The target is a HEPN domain-containing protein from Bacillota, possibly a single domain of it: MYDTSANRSYYAIFHAARAVLALDGLDFKKHSGVISNFQMRYIKTGIFDKQLSNIIKSAFSLRTESDYEDFYVIAKADVETQVKEADIFYHAISEYIHEKNKKEIRTTTLGAYNS

The starting binder is a nanobody (VHH): QVQLQESGGGLVQAGGSLKLSCTASGLTFSYYLMGWFRQIARKKREFVASINWDGTDINYLDSVKGRFIISRDDAKNTLYLQMNSLKPEDTAVYYCAARHLFRRGNDEDQYAYWGQGTQVTVSS

Backbone model:
Amino acid sequence: MYDTSANRSYYAIFHAARAVLALDGLDFKKHSGVISNFQMRYIKTGIFDKQLSNIIKSAFSLRTESDYEDFYVIAKADVETQVKEADIFYHAISEYIHEKNKKEIRTTTLGAYNS
Amino acid sequence: QVQLQESGGGLVQAGGSLKLSCTASGLTFSYYLMGWFRQIARKKREFVASINWDGTDINYLDSVKGRFIISRDDAKNTLYLQMNSLKPEDTAVYYCAARHLFRRGNDEDQYAYWGQGTQVTVSS
Repeated sequence: MYDTSANRSYYAIFHAARAVLALDGLDFKKHSGVISNFQMRYIKTGIFDKQLSNIIKSAFSLRTESDYEDFYVIAKADVETQVKEADIFYHAISEYIHEKNKKEIRTTTLGAYNS
Repeated sequence: QVQLQESGGGLVQAGGSLKLSCTASGLTFSYYLMGWFRQIARKKREFVASINWDGTDINYLDSVKGRFIISRDDAKNTLYLQMNSLKPEDTAVYYCAARHLFRRGNDEDQYAYWGQGTQVTVSS
């Protein structure tokens, strides 16, 4: 049960990061490519608050430990924290995408009008 | 529709204390960094305090450090500001505000949602 919740939480975070990269026309086939490019393009540049970086790093680290260790036992508190952080991350990214889409529509309209 | 509502303002003598509250509807506090700002007359709103979504990152305006305490109760969707050792220069309209986590910093233009304000008046 807790491994399934951690897995679903990871995928929520992963797909949110992938959606942001897709706004810039980028698509990466490997999970590590999505995560590293999100970090490099949005966190290292200072566009997003560093706490979003901490969430995605923790989720990837937890998934890596769970995937490669035969008898790895994920503590209930770690799963509960990741579920909460995934919800927060997903909401923050969804609001960012919504705001960015509104700005692109307004900018395109103003640019076309001024041309 | 997001609404933030401040309460707890009033008239108090210098050295006194007040506790401000801010409640939200249409917004879940746990998704946001919450802050207090204040405004004197026609001046730009001045940052007072902020607290991140899990309470681990708290920032204060230097002139209120040690006197003001920000806190949040996300189960009640309520933000607080305990103001102690009040001075006449603390007289202002105090605003509750919410910032998206994808924003950064504490400039007023980074905050998305605002209350209508509550007056705090500190007499000498």

The site is mostly helical. A target loop carrying G46, I47, F48 and D49 leads into a helix bearing K50, Q51, L52 and I55, while another helix presents I88, H91, A92 and Y96 among the acidic D87, E95 and E99. All three binder CDRs touch this surface. Numbering is sequential along each chain and follows no antibody scheme. Every structure and binding effect here is computed, and none is measured.

Step 1 applies Y32F/R103L to the starting design, the first incumbent. Y32 in CDR1 rests against target H91, and R103 in CDR3 forms a salt bridge with target E99. The modelled interaction gets weaker, and the pair is dropped. F32 has no stable contact, and L103 only grazes target I47. Binder L101 gains contacts with target D49 and A92, while R104 loses its hydrogen bond to the backbone of target G46. The missing hydroxyl or the missing charge could be responsible.

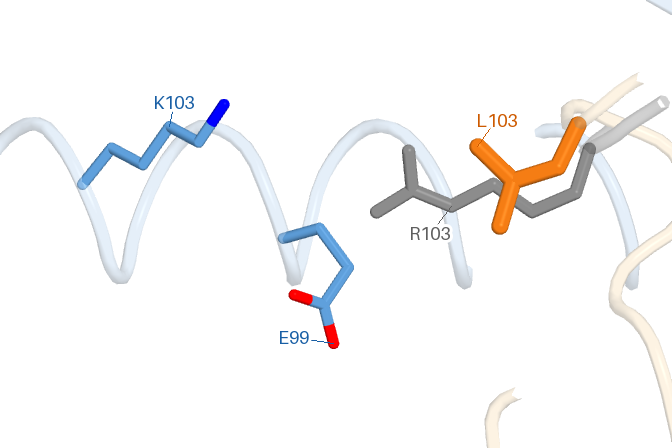
R103L near target E99 and K103, with the old side chain gray, the new one orange and target residues blue. In every panel, a dashed line is a polar contact in that particular model; the text follows the consensus of the predictions, so the two can differ.

Step 2, Y32Q/R103K, replaces the same partners of target H91 and E99 with polar residues. The modelled interaction becomes far weaker, and the starting design stays. No reliable pose emerges, so contacts cannot explain the loss. A positive charge at binder position 103 is apparently not enough to sustain this combination.

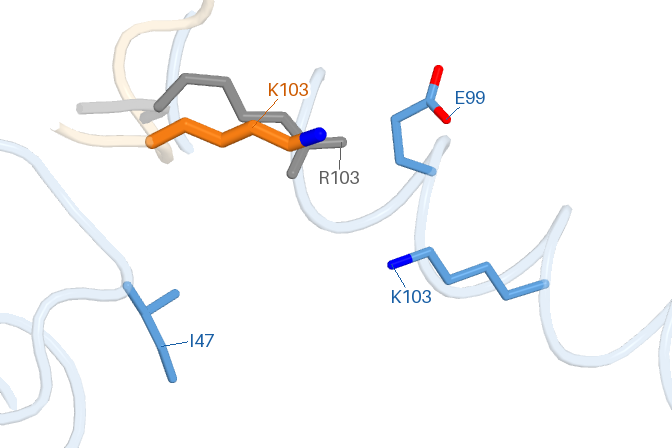
Binder replacement R103K, with target I47, E99 and K103.

Step 3 is Y31R/T56D. Y31 in CDR1 hydrogen-bonds to target D87 and lies against target D87, I88 and H91, whereas T56 in CDR2 has no consistent partner. The result is a much weaker modelled interaction, and neither replacement is kept. The binder cannot be placed with confidence. Losing the well-packed ring is the likelier cause, though an effect of the new aspartate cannot be excluded.

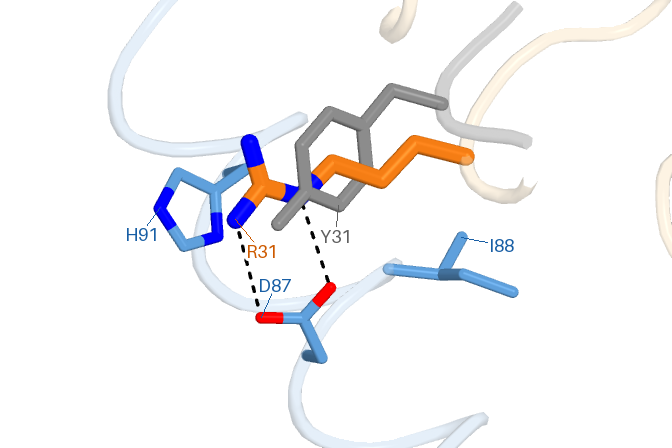
Y31R, with target D87, I88 and H91.

Step 4 makes S30T in CDR1, where the serine brushes target I88. The modelled interaction is essentially unchanged, so serine stays. Threonine touches the same residue just as lightly, and binder W53 picks up packing on target K84. This peripheral position seems to have room for a methyl group but little use for it.

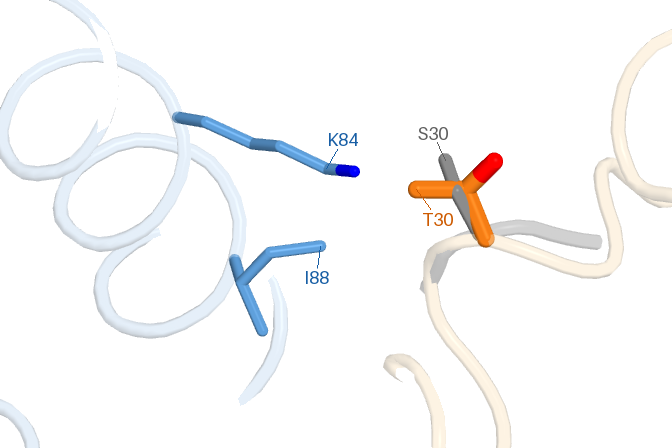
S30T, with target K84 and I88.

Step 5 makes H100P/F102A in CDR3. H100 lies against target E95, and F102 spreads over target F48, E95, Y96 and E99. The modelled interaction gets stronger, and this variant becomes the incumbent. P100 still meets target E95, and A102 retains target F48 and Y96. Binder Y32 now packs against and hydrogen-bonds to target E95, and L101 bonds backbone to backbone with target D49, although R104 loses its bond to target G46. A smaller side chain and a stiffer loop may let CDR3 seat better, but this step cannot divide the credit.

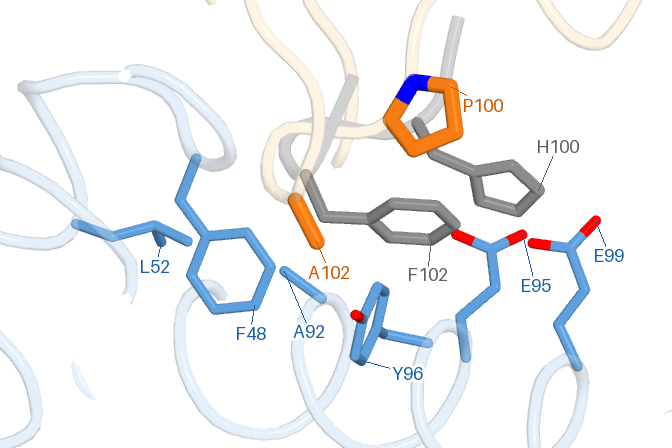
H100P/F102A, with target F48, L52, A92, E95, Y96 and E99.

Step 6 is L33I, at a CDR1 leucine in marginal contact with target D49. The modelled interaction strengthens, and I33 joins P100 and A102 in the incumbent. Isoleucine itself only skims target D49 and Q51, but in CDR2, W53 regains packing on target Q51 and D57 adds a hydrogen bond to it. The benefit is probably indirect, with the β-branched side chain adjusting how the neighbouring loop sits.

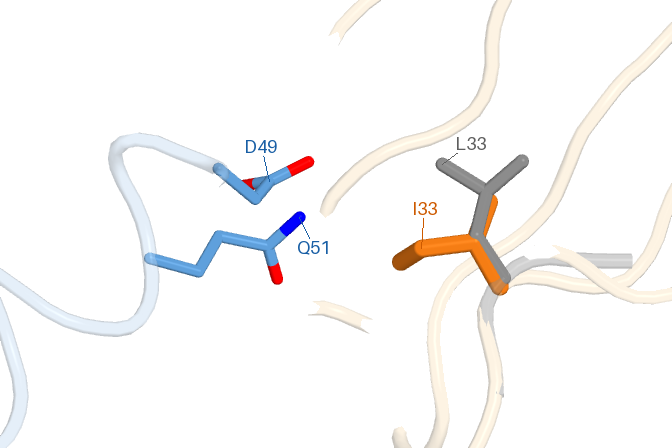
L33I, with target D49 and Q51.

Step 7 tries P100K. In the incumbent, the proline touches target E95 only lightly. A weaker modelled interaction follows, and proline is retained. Lysine packs against target E95 and forms a salt bridge with target E99. However, binder Y32 loses its packing on target H91 and its bond to target E95, and R103 loses the backbone hydrogen bond it makes to target D49 in the incumbent. The new charge pair seems not to repay the disruption around it.

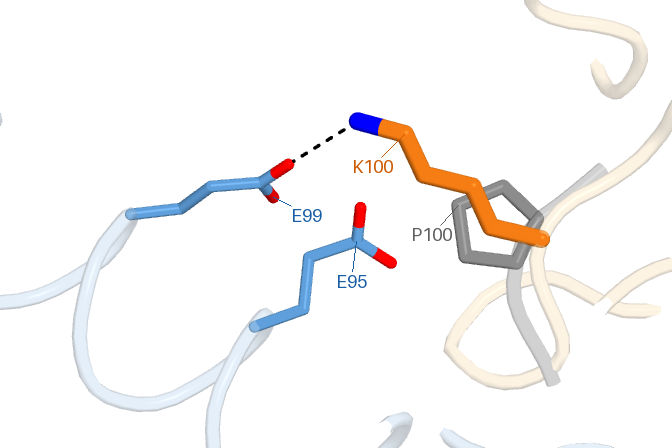
P100K, with target E95 and E99.

Step 8, A102L, enlarges the side chain that sits against target F48 and Y96. The modelled interaction weakens, so alanine stays. Leucine keeps target F48 but exchanges target Y96 for E95, and the same Y32 and R103 contacts disappear as in step 7. Extra bulk here plausibly keeps the surrounding binder residues from settling onto the target.

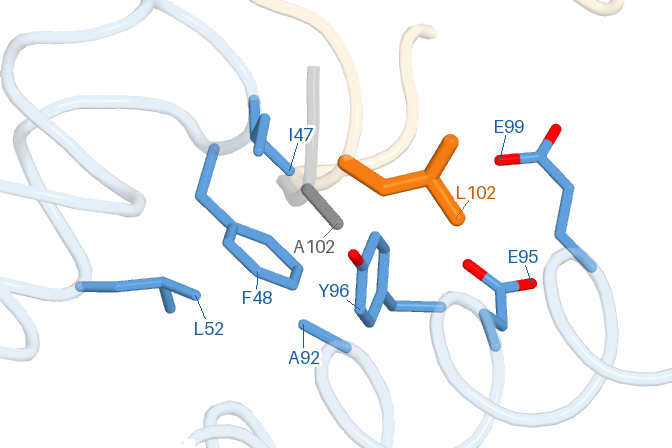
A102L, with target residues including F48, E95 and Y96.

Step 9 is Y32L, replacing the tyrosine that leans on target H91 and hydrogen-bonds to target E95. The modelled interaction comes out weaker, and the incumbent stands. Leucine finds no lasting contact, although binder L101 gains packing on target Q51. Shorter and without a hydroxyl, leucine probably cannot reach either of the tyrosine's partners.

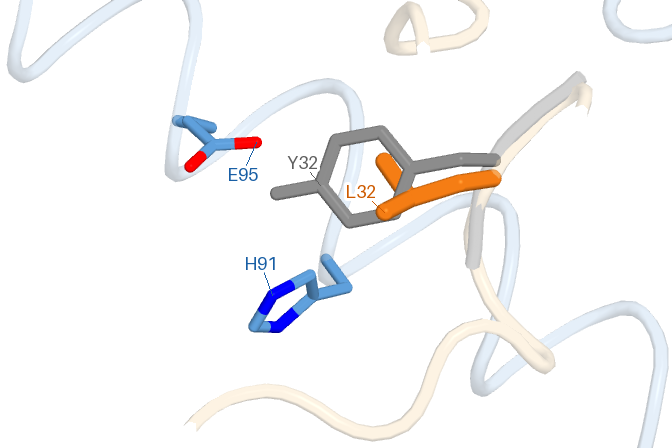
Y32L, with target H91 and E95.

Step 10 makes N52G in CDR2, where the asparagine packs against and hydrogen-bonds to target Q51. The modelled interaction holds about level, and asparagine is kept. Glycine hardly touches target Q51, and binder D57 loses its bond there, but the W53 backbone makes one instead and W53 also reaches target K84. Packing on target D49 passes from binder L101 to I33. These exchanges appear to cancel out.

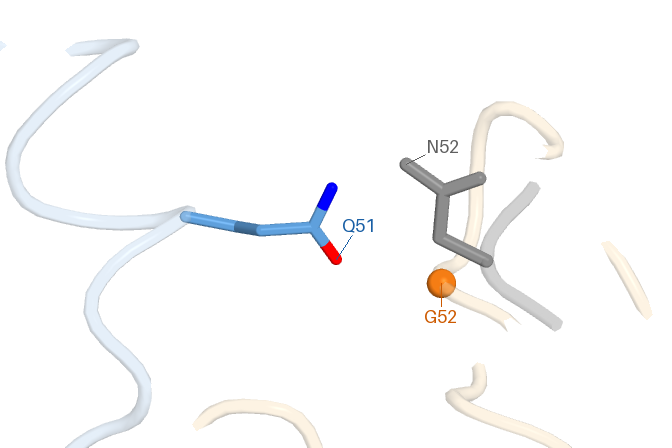
N52G, with target Q51.

Step 11 is L101G in CDR3. The leucine packs against target D49 and L52, and its backbone hydrogen-bonds to that of target D49. The modelled interaction gets far weaker, and the replacement is discarded. There is no trustworthy pose to inspect. Glycine could in principle make the same backbone bond, so lost packing and a floppier loop are the likely causes.

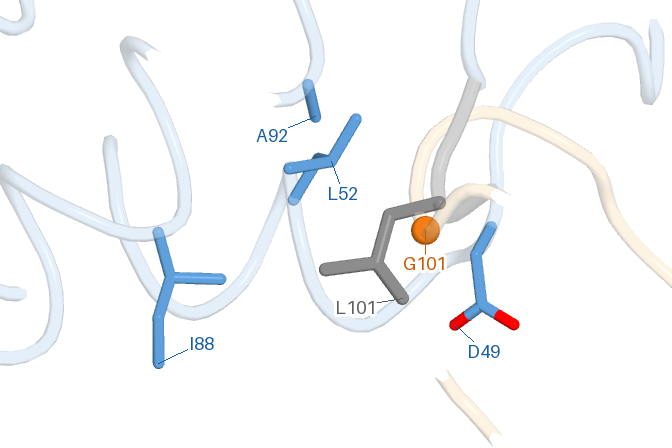
L101G laid onto the incumbent's pose, with target D49, L52, I88 and A92.

Step 12, R99Y, replaces the CDR3 arginine that forms a salt bridge with target D49. The modelled interaction weakens sharply, and arginine stays. Tyrosine makes no steady contact. The backbone bond of binder R103 moves from target D49 to I47, R104 loses a bond to the backbone of target I43, and Y32 comes off target H91. The salt bridge probably helps hold CDR3 in register with the target loop.

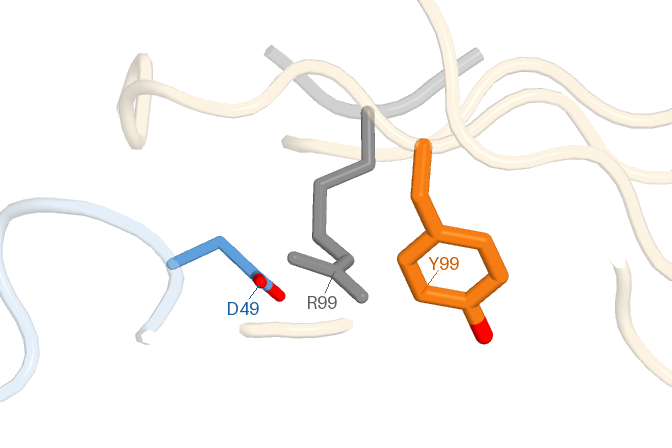
R99Y, with target D49.

Step 13 tries R104L. This CDR3 arginine hydrogen-bonds to the backbone of target I43 and F48 and lies along target G46, F48, D49 and K50, close to that lysine's like charge. The modelled interaction is much weaker, leaving the incumbent in place. Leucine retains only packing on target G46 and D49. Hydrogen bonds to the target backbone, which a leucine side chain cannot donate, seem to outweigh any repulsion from target K50.

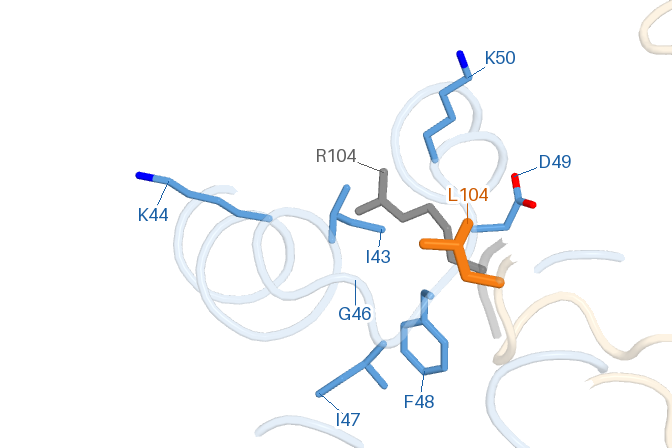
R104L, with target residues including I43, G46, F48, D49 and K50.

Step 14 makes I33P, at a residue in light contact with target D49 and Q51. The modelled interaction stays about the same, and isoleucine remains. Proline just grazes target D49. Binder Y32 trades packing on target H91 for a hydrogen bond to it, P100 packs against target E95, and R104 gains a backbone bond with target I47, while binder N52 lets go of target Q51. Gains and losses seem to balance.

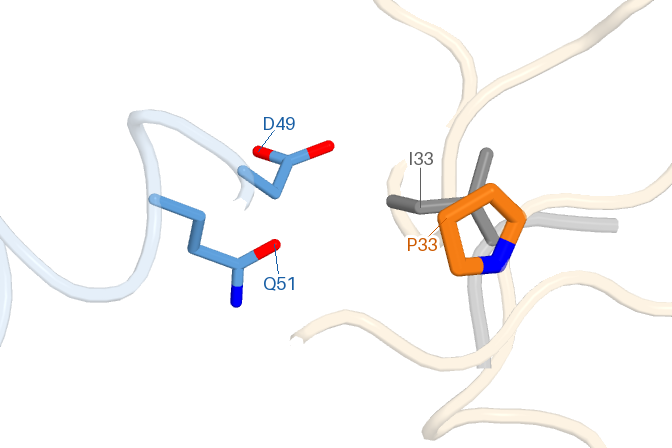
I33P, with target D49 and Q51.

Step 15, A102F, puts the original phenylalanine back where alanine meets target F48 and Y96. The modelled interaction gets weaker, and alanine is kept. The ring adds contact with target E95 and E99, but binder R103 loses its backbone bond to target D49, and R104 its bonds to target I43 and F48. As with leucine, bulk appears to cost hydrogen bonds nearby. This reversal supports a benefit from F102A itself, at least alongside P100 and I33.

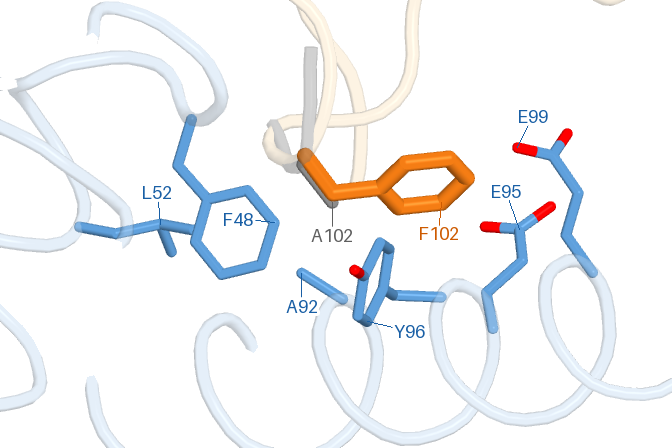
A102F, with target F48, L52, A92, E95, Y96 and E99.

Step 16 is L101V, shortening the leucine that rests on target D49 and L52 and bonds to the target D49 backbone. The modelled interaction becomes far weaker, so leucine stays. Valine touches target L52 and A92 but leaves target D49. Binder Y32 loses its packing on target H91 and its bond to target E95, and W53 comes off target I55. Together with the glycine result, this suggests that leucine's length and shape matter, beyond simple hydrophobicity.

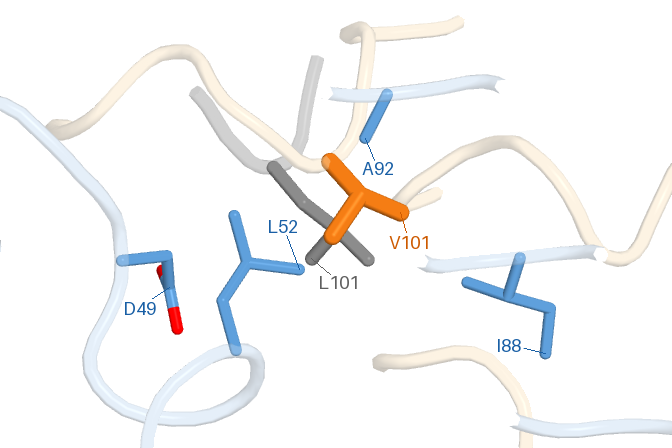
L101V, with target D49, L52, I88 and A92.

Step 17 makes Y32L/Y113S. Y32 packs against target H91, and both it and Y113 in CDR3 hydrogen-bond to target E95. A far weaker modelled interaction results, and the pair is dropped. Neither new residue holds a stable contact, and the binder shifts on the target. The loss is greater than with Y32L alone, which suggests that Y113 helps anchor the pose, at least once Y32 is gone.

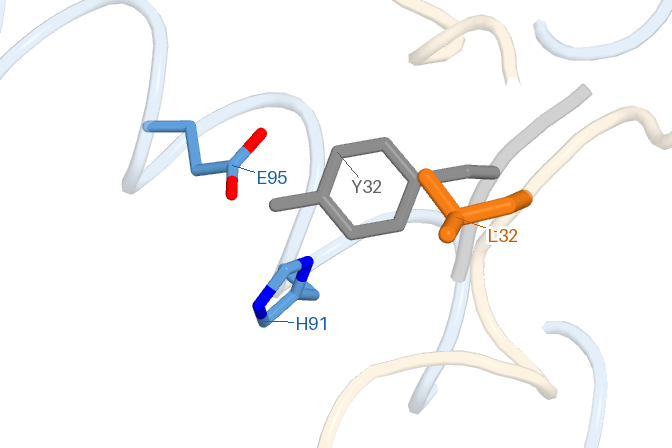
Y32L from the Y32L/Y113S pair, with target H91 and E95.

The best design overall is the incumbent from step 6, carrying L33I/H100P/F102A. Its modelled interaction is far stronger than that of the starting design, and its interface is predicted with confidence.

Its sequence is: QVQLQESGGGLVQAGGSLKLSCTASGLTFSYYIMGWFRQIARKKREFVASINWDGTDINYLDSVKGRFIISRDDAKNTLYLQMNSLKPEDTAVYYCAARPLARRGNDEDQYAYWGQGTQVTVSS

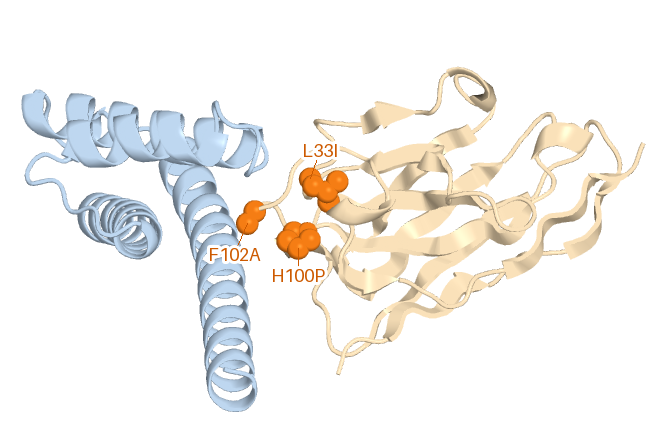
The whole final complex, with the target pale blue, the binder pale orange and the side chains of L33I/H100P/F102A as orange spheres.

The predictions favor a binder whose CDR3 fits closely against the target loop around D49. That means arginine at binder position 99 for the salt bridge, leucine at 101 for packing on target D49 and L52, and arginine at 104 for hydrogen bonds to the target backbone. Binder position 102 does best with a small alanine against target F48 and Y96, and proline is preferred to lysine at 100. Binder R103 links target D49 and E99, though it is never replaced alone.

Along the target helix from D87 to E95, the predictions favor tyrosines, which offer both a ring and a hydroxyl, at binder positions 31, 32 and 113. The evidence is most direct for Y32, since the others change only in pairs. Isoleucine is preferred to leucine at binder position 33, where proline does about as well, and S30T and N52G are tolerated without gain. The changes to avoid are added bulk at 102, a shorter side chain at 101, uncharged replacements for R99 or R104, and new side-chain contacts that come at the expense of the hydrogen bonds to the target loop and to target E95.